# Side-chain replacements in an antibody Fv against integrase

A lysine sits on a helix in the middle of this integrase site, and in the starting model acidic side chains from both chains of the antibody Fv reach toward it. Around it, exposed hydrophobic residues mix with carboxylates across helices and adjoining loops.

Target sequence: MHAEVPTIPPVINVDAELDHWRRQHADGALPHNSFGSYVPWIKFACDSLITQPRASNAQRDEMFQTQYALQIMPRLSESQAREFVDRCWQHVYQTSPVRLQDAPRLRA

Starting Fv: VH: QVQLVQSGAEVKKPGASVKVSCKAFGYSFNYGFVHWVRQAPGQGLEWVGWIHIYNGNTNYAQKFQGRVTMTRDTSISTAYMELSRLRSDDTAVYYCARSGFSGYDIVIWGQGTMVTVSS VL: DIQMTQSPSSVSASVGDRVTIACRASESITYELNWYQQRPGKAPQLLIYAYEYLQSGVPSRFSGSGSGTDFTLTINSLQPEDFATYYCQQALRSPVTFGGGTKLEIK

Predicted complex (target, then binder):
């Protein structure tokens, strides 16, 4: 039997990611919105990596657009939300790069 | 506008089956989860299960295991719940609802489908 | 399974009152607690997620607090449109479980 293709989901501590971005928000590093406006996107970034660790860039685009469409009254514009999600995904890669080797790179 | 539209009310006899549909509008139906939640008259919310839209995997509450089947057809943006061997205490409004990628933050709900099981 | 216990099961209050609804989980759910509002004859609507963050469009008179196992929903100036049933829900894992509900009647 051949070795399995690595399908290990990233080890992501959602609480730690929320704390990181709360500190960034308190330091003024996020555009002018309440921290609550970012919380759904922090969770989405974590959960999309947990559930779809092998998503291509095209699949990530579609996942983002699906999540944005589920916003009944969006607090962030589409471009603001996407830029922030890209930062969230990049931060997870930076904190756990080995566990995310199978995930698509999300650099612009 | 993003919404979920469910099939109409059903009246069934004990022992029959019911299949409720839930059609999504206003967004791509490829990712996330559809939940089914029921509410008996005058009662609270009871989770029946979820289906993962992308891979079709399901997770059912233990009391429904063996009687419920959840499916989806992404080509027509529709999820289904079939409940078999109906009994009178299955009388409830059945909601479909959407969550994102974690599966647990339920955001958008259908209008509900009343299923009445009576002799 | 994580049991969710809500109290009180019903409350009567006047417009302008402060109302507090409690929800207790049978084990720690960290911050994974949602609140839903259900008006008569309507589907539930998400009110608060991650125990304290208001869903878009929810008035600021609603607030959530708590941690671990004990959570509260507070309405700080009750309005006539707040007549509804409120449910807590743990969002940590399957099976998804809801509290038994709190019916808020305005008098």
């Amino acid at each position: 039997m051949h070795a399995e293709v690595p399908t290990i989901p990233p080890v992501i501590n959602v609480d730690a990611e929320l704390d990181h971005w709360r500190r960034q928000h308190a330091d003024g590093a996020l555009p002018h919105n309440s921290f609550g406006s970012y919380v759904p996107w922090i969770k989405f970034a974590c959960d999309s990596l947990i559930t779809q660790p092998r998503a291509s860039n095209a699949q990530r685009d579609e996942m983002f657009q699906t999540q944005y469409a589920l916003q009944i009254m969006p607090r962030l514009s589409e471009s603001q939300a996407r830029e922030f999600v890209d930062r969230c995904w990049q931060h997870v890669y930076q904190t756990s790069p080995v566990r995310l080797q199978d995930a698509p790179r999300l650099r612009a | 506008q993003v919404q979920l539209v469910q099939s109409g009310a059903e009246v069934k006899k004990p022992g029959a089956s019911v299949k409720v549909s839930c059609k999504a509008f206003g967004y791509s139906f490829n990712y996330g989860f559809v939940h089914w939640v029921r509410q008996a008259p005058g009662q609270g919310l009871e989770w029946v299960g979820w289906i993962h839209i992308y891979n079709g995997n399901t997770n059912y509450a233990q009391k429904f295991q063996g009687r419920v089947t959840m499916t989806r057809d992404t080509s027509i943006s529709t999820a289904y719940m079939e409940l078999s061997r109906l009994r009178s205490d299955d009388t409830a409004v059945y909601y479909c609802a959407r969550s994102g990628f974690s599966g647990y933050d339920i955001v958008i709900w259908g209008q509900g489908t009343m299923v009445t099981v009576s002799s | 399974d994580i049991q969710m216990t809500q109290s009180p099961s019903s409350v009567s209050a006047s417009v302008g009152d402060r109302v507090t609804i409690a929800c207790r989980a049978s084990e720690s759910i960290t911050y994974e607690l949602n609140w839903y509002q259900q008006r008569p004859g309507k589907a539930p609507q998400l009110l608060i997620y991650a125990y304290e963050y208001l869903q878009s469009g929810v008035p600021s008179r609603f607030s959530g607090s708590g941690s671990g196992t004990d959570f509260t929903l507070t309405i700080n100036s009750l309005q006539p449109e707040d007549f509804a049933t409120y449910y807590c829900q743990q969002a940590l894992r399957s099976p998804v479980t809801f509290g038994g509900g709190t019916k808020l009647e305005i008098k």

All structures and binding effects described here are computational estimates, and it would take experiments to confirm them. Numbering runs sequentially along each chain, without an antibody numbering scheme. Antibody residues are marked heavy or light, and unmarked residues belong to the target.

The lysine is Lys43, and its partners are heavy Asp105 and light Glu32. The heavy chain covers Phe44, Asp47, Gln52 and the stretch from Glu62 to Ile72, while the light chain covers Asp15, the patch from Phe35 to Pro40, and the loop carrying Met73 and Arg75. Each variant is built on and compared with the template, the best design up to that point.

## Heavy S102T and light Q55E

Heavy S102T with light Q55E ranks about level with the template and is not kept. Threonine adds a methyl group in CDR-H3 but only grazes Asp47, as the serine does. Light Gln55 has a backbone hydrogen bond to Arg75, whereas the glutamate merely brushes Arg75 and Ile72. Placing an acid near this arginine produces no salt bridge.

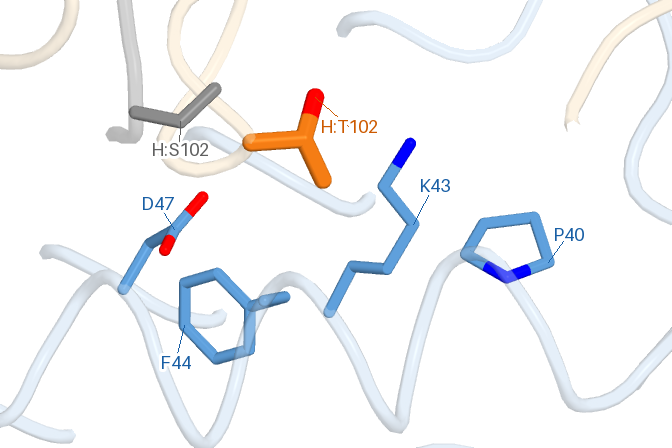
Heavy S102T near Lys43, Phe44 and Asp47, with the old side chain in gray, the new one in orange and target residues in blue. These views use one predicted model apiece and draw its polar contacts as dashes; only those that persist from model to model count as bonds in the text.

## Light Y31T and Y49W

Combining light Y31T and Y49W is predicted to be harmless but no help, so the template stays. Light Tyr31 hydrogen bonds to Asp15 and rests against Asp15 and Leu18, while the shorter threonine holds no steady contact. Tryptophan at light 49 preserves the packing on Val39 and Pro40 but lacks the tyrosine's hydrogen bond to the Gly36 backbone. Neighbouring contacts with Phe35 and the Met73 backbone also disappear. These losses apparently cost little while an aromatic ring still covers Val39 and Pro40.

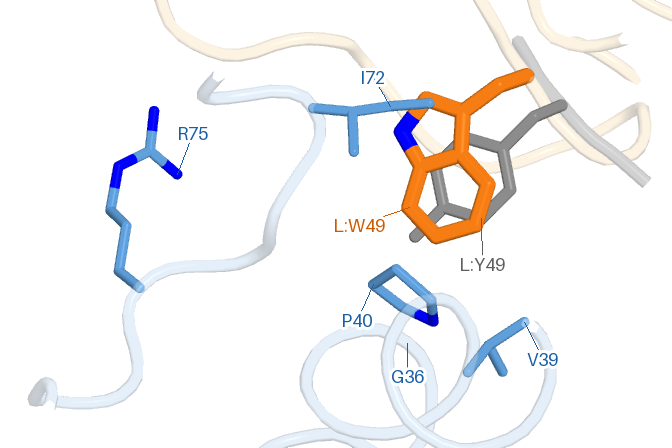
Light Y49W beside Gly36, Val39 and Pro40.

## Heavy Y54H

Heavy Y54H leaves the ranking essentially unchanged and is not carried forward. The CDR-H2 tyrosine lies against Gln52, which the smaller histidine scarcely reaches, and elsewhere heavy Val107 picks up Ile72. Either the Gln52 packing contributes little here or the new contact compensates.

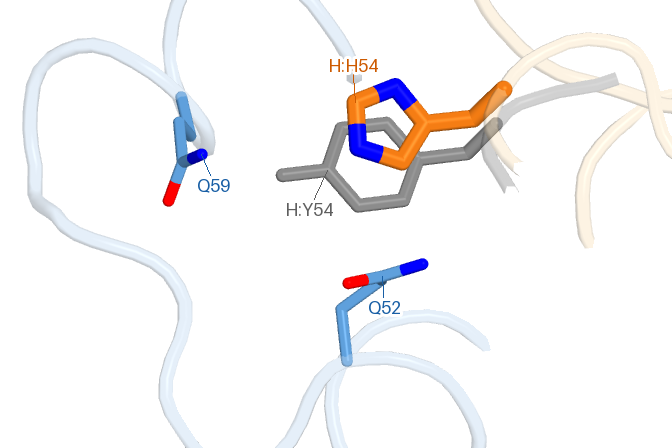
Heavy Y54H with Gln52 and Gln59.

## Heavy S28N and H52E

The variant carrying heavy S28N and H52E ranks higher and becomes the template. In CDR-H1, the serine's hydrogen bond to Glu62 gives way to asparagine packing against Thr66. In CDR-H2, the glutamate makes only glancing contact with Thr51 and Gln52, much as the histidine does with Gln52. Heavy Arg98 also settles onto Leu70. These modest changes offer no clear explanation, and neither replacement can be credited alone.

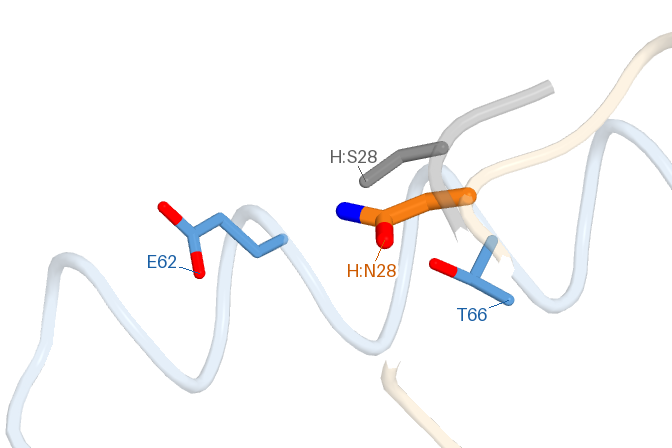
Heavy S28N next to Glu62 and Thr66.

## Light L54Q and S56F

With light L54Q and S56F, the design ranks about the same, and neither is kept. Light 54 bonds to Arg75 through its backbone, so that interaction survives the new side chain. Phenylalanine at light 56 still lies against Met73 but gives up the serine's hydrogen bonds to Arg75 and the Met73 backbone. This edge of CDR-L2 seems to accept quite different chemistry.

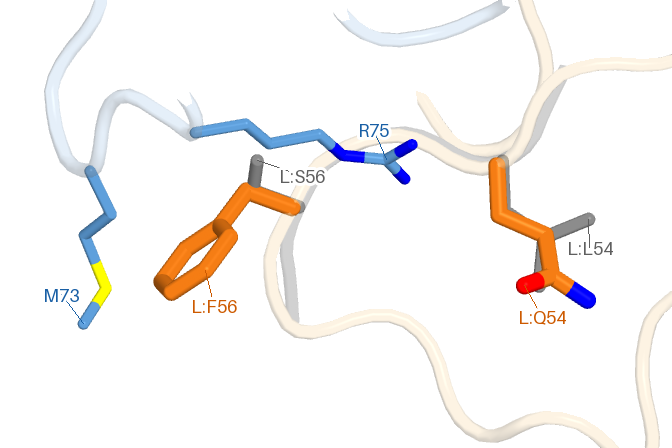
Light L54Q and S56F alongside Met73 and Arg75.

## Light Y49E and Y53D

Light Y49E together with Y53D is predicted to be very harmful, and the template stands. The tyrosines between them cover Phe35, Gly36, Val39 and Pro40, with hydrogen bonds from light Tyr49 to the Gly36 backbone and from light Tyr53 to Arg22. The glutamate hardly reaches Pro40, and the aspartate retains only Gly36. Light Tyr31 also loses its Asp15 hydrogen bond and Leu18 packing. Carboxylates are costly to remove from water and cover little surface, so they probably suit this largely nonpolar patch poorly.

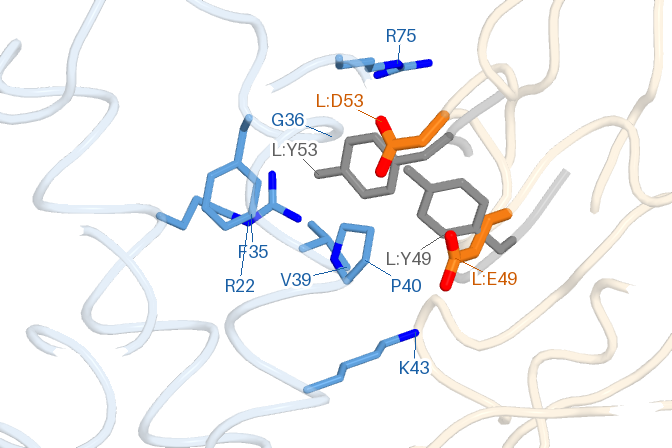
Light Y49E and Y53D with Arg22, Phe35, Gly36, Val39 and Pro40.

## Heavy Y31L and Y54F

Heavy Y31L with Y54F ranks far lower and is dropped. In the template, heavy Tyr31 packs against Glu62 and Met63 and hydrogen bonds to Glu62, while heavy Tyr54 lies on Gln52 and hydrogen bonds to Gln59. The variant cannot be placed reliably on the target, so its contacts are unknown. Both replacements remove a hydroxyl facing polar partners. The earlier tolerance of histidine at heavy 54 casts suspicion on heavy 31, although histidine can hydrogen bond and phenylalanine cannot.

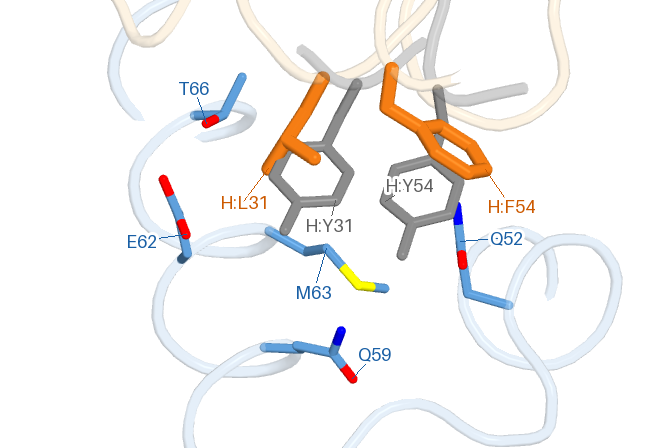
Heavy Y31L and Y54F with Gln52, Gln59, Glu62 and Met63.

## Heavy Y31R and light Y49N

Pairing heavy Y31R with light Y49N is predicted to be strongly harmful, so both tyrosines stay. Again, no dependable binding geometry emerges. Arginine might look like a partner for Glu62, but it lacks the ring that lies against Glu62 and Met63, and asparagine is probably too small and polar to cover Val39 and Pro40. With both chains altered at once, the damage cannot be apportioned.

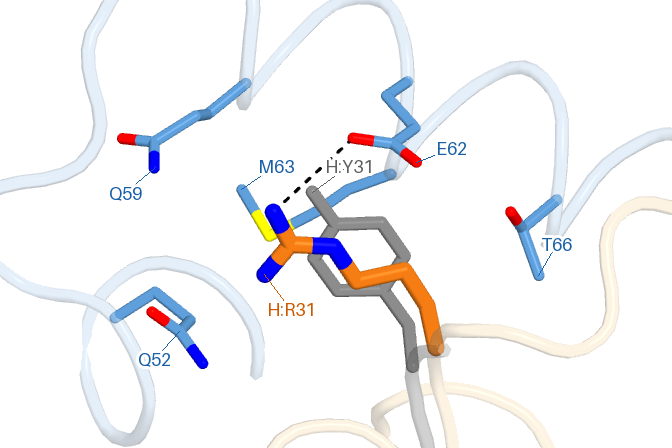
Heavy Y31R among Gln59, Glu62, Met63 and Thr66.

## Light Q55D and L92W

The light Q55D and L92W variant ranks lower and is set aside. Aspartate at light 55 makes a backbone hydrogen bond to Arg75, which the glutamine only brushes in this template. In CDR-L3, leucine's faint contact with Arg107 becomes tryptophan's equally faint contact with Asp15 and Leu106, and heavy Tyr31 gains Thr66. The contacts do not account for the decline, though the large ring evidently finds little to pack against.

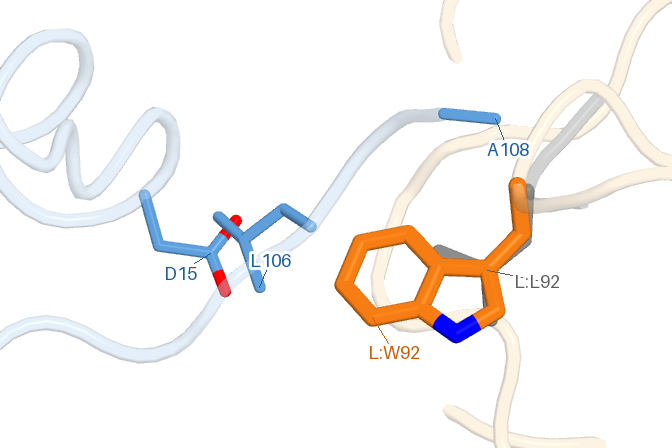
Light L92W near Asp15, Leu106 and Ala108.

## Light T30S

Light T30S is predicted to be neutral, and the threonine remains. Both side chains sit at the fringe of Asp15, so the methyl group that distinguishes them seems to matter little in this part of CDR-L1.

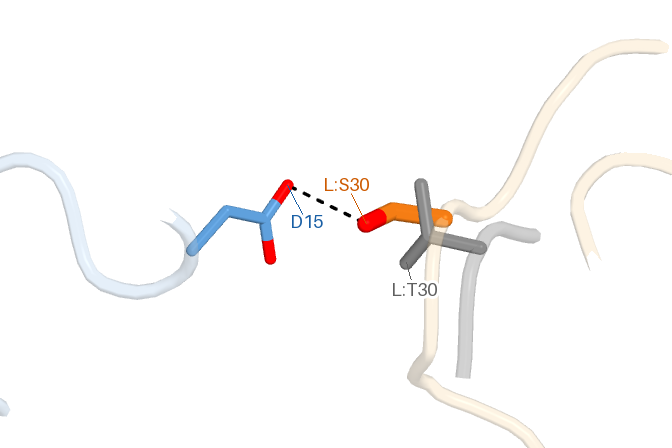
Light T30S beside Asp15.

## Heavy G103I

Heavy G103I is predicted to be helpful and joins the template. The glycine has no persistent target contact, whereas isoleucine packs against Thr51 and its backbone hydrogen bonds to Asp47. The rest of CDR-H3 adjusts: heavy Phe101 leaves Ser48 and Met63 and gains Pro40, and heavy Ser102 trades a backbone hydrogen bond to Asp47 for packing against it. The gain belongs to this replacement alone. It may come from added nonpolar contact, from restricting a flexible loop, or from both.

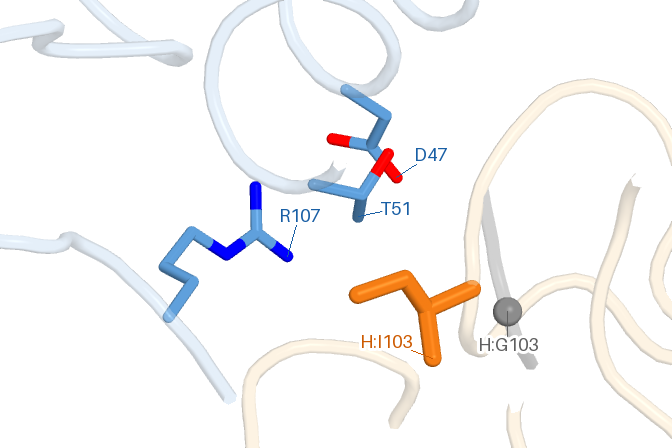
Heavy G103I with Asp47, Thr51 and Arg107.

## Heavy E52S and light Y49E

A much lower ranking follows from heavy E52S with light Y49E, and neither is retained. The serine loses the hydrogen bond that heavy Glu52 now makes to Gln52. Glutamate at light 49 forms a salt bridge with Lys43 but abandons Gly36, Val39 and Pro40. The Fv shifts, giving heavy Phe101 contacts with Met63 and Gln67 while other heavy-chain contacts with Gln59, Thr66 and Leu70 are lost. A new salt bridge seems a poor exchange for the aromatic packing, though the heavy-chain replacement may share the blame.

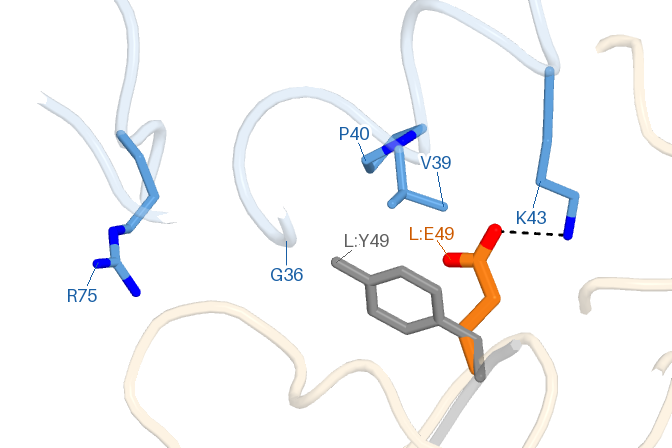
Light Y49E with Gly36, Val39, Pro40 and Lys43.

## Heavy S102N

On its own, heavy S102N ranks far below the template, which keeps its serine. That serine rests against Asp47, while asparagine turns to Lys43 and hydrogen bonds to the Phe44 backbone. Heavy Phe101 moves from Pro40 back to Ser48 and Met63, heavy Ile103 loses its bond to Asp47, and heavy Phe33 leaves Thr51. The larger amide appears to undo the loop arrangement that accompanies heavy Ile103. Threonine's earlier neutrality may reflect its closer likeness to serine, or the glycine then beside it.

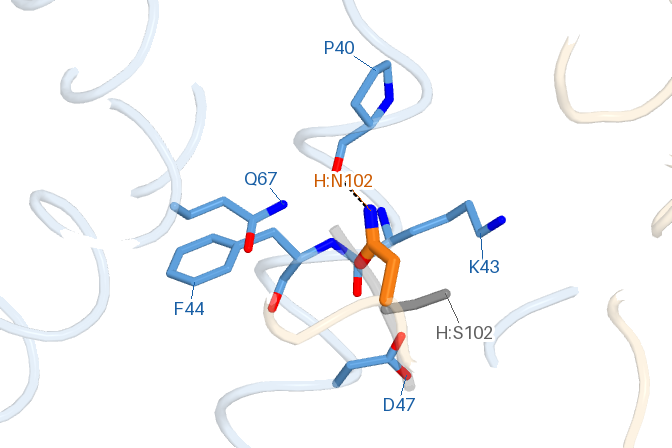
Heavy S102N among Pro40, Lys43, Phe44 and Asp47.

## Heavy F101Y and S102L

Heavy F101Y plus S102L is predicted to be harmful and is not adopted. Heavy Phe101 nestles among Pro40, Trp41, Phe44, Gln67 and Gln71, with a main-chain hydrogen bond to Phe44. Tyrosine instead lies against Phe44 and Met63, its backbone bonding to Gln67, while the leucine spreads over Pro40, Lys43, Phe44, Asp47 and Gln67. Farther away, contacts reshuffle, and heavy Val2 and Tyr27 lose Leu70. The leucine may compete for the ring's space, but the added hydroxyl could also be responsible.

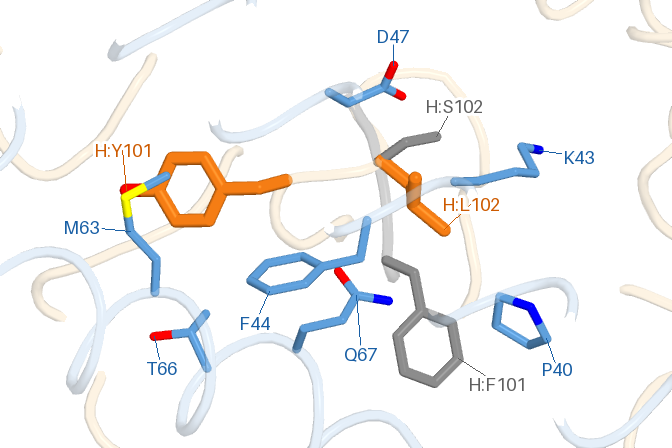
Heavy F101Y and S102L near Pro40, Phe44, Asp47, Met63 and Gln67, with the old binder overlaid on the new pose.

## Heavy N28S and light E32N

Heavy N28S with light E32N ranks higher, and both pass into the template. Heavy 28 returns to serine, exchanging Thr66 packing for a hydrogen bond to Glu62. Heavy Asn30 also bonds to Glu62, while heavy Tyr31 loses that bond and gains packing on Gln52. Light Glu32 has a salt bridge with Lys43 but sits close to the similarly charged Asp15. Neutral asparagine gives up the bridge and only skims Asp15. Relief of that repulsion is a plausible benefit, though it cannot be separated from the changes around Glu62.

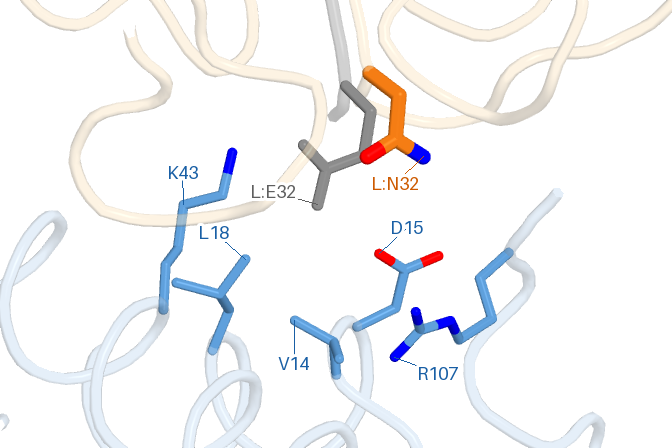
Light E32N with Asp15, Leu18 and Lys43.

## Light Y31V

Light Y31V makes no appreciable difference to the ranking, so the tyrosine stays. Its ring packs against Asp15, whereas valine only grazes Asp15 and Leu18. As with threonine earlier, the result suggests that this position does not need an aromatic residue.

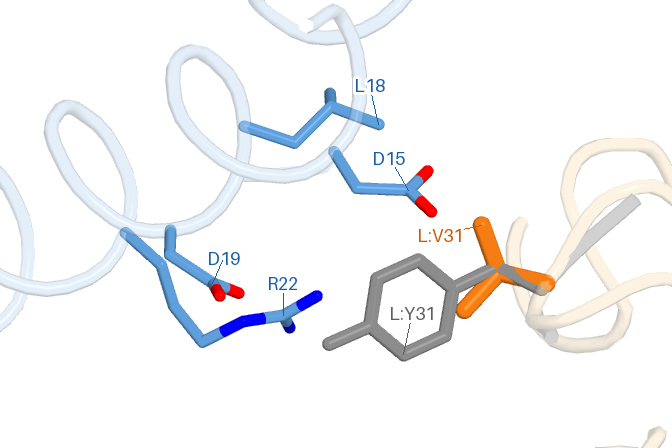
Light Y31V near Asp15, Leu18, Asp19 and Arg22.

## The design with heavy H52E, heavy G103I and light E32N

The best design overall carries heavy H52E, heavy G103I and light E32N, with heavy 28 back at its starting serine. It ranks far higher than the starting Fv, and its interface is predicted with confidence.

Final Fv: VH: QVQLVQSGAEVKKPGASVKVSCKAFGYSFNYGFVHWVRQAPGQGLEWVGWIEIYNGNTNYAQKFQGRVTMTRDTSISTAYMELSRLRSDDTAVYYCARSGFSIYDIVIWGQGTMVTVSS VL: DIQMTQSPSSVSASVGDRVTIACRASESITYNLNWYQQRPGKAPQLLIYAYEYLQSGVPSRFSGSGSGTDFTLTINSLQPEDFATYYCQQALRSPVTFGGGTKLEIK

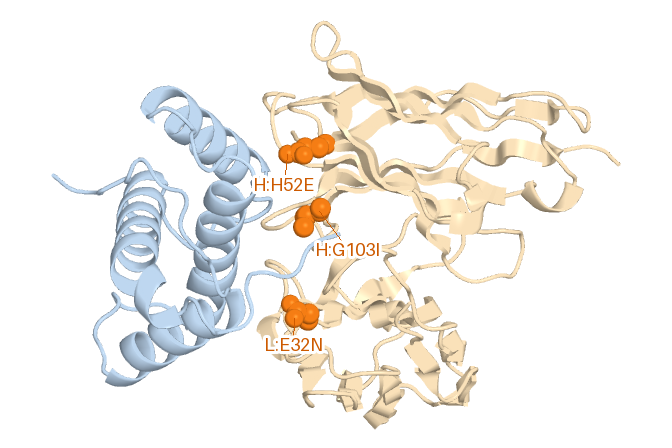
The whole final complex, with the target in pale blue, the binder in pale orange and side chains that differ from the start as orange spheres.

## What this target wants from a binder

The predictions favor aromatic cover over Phe35, Gly36, Val39 and Pro40, supplied by light Tyr49 and Tyr53. Tryptophan is tolerated at light 49, but every variant with glutamate or asparagine there ranks far lower, although each also carries another replacement. Around Gln52, Gln59, Glu62 and Met63, they favor rings that can also hydrogen bond, namely heavy Tyr31 and Tyr54, with small polar residues at heavy 28 and 30 meeting Glu62. Heavy Val2, Tyr27 and Arg98 gather around Leu70.

In CDR-H3, the preferred combination is phenylalanine at heavy 101, a small serine at heavy 102 and isoleucine at heavy 103. The isoleucine's direct contacts are not prominent in the final model, so it may act partly through loop shape. Heavy Asp105 pairs with Lys43, while a neutral residue appears to suit light 32, next to Asp15. Light 30, 31, 54 and 56 look permissive.

The changes to avoid, on these predictions, are acids over the Val39 and Pro40 patch, loss of the tyrosine at heavy 31, and asparagine or leucine at heavy 102, even when the replacement brings a new contact of its own.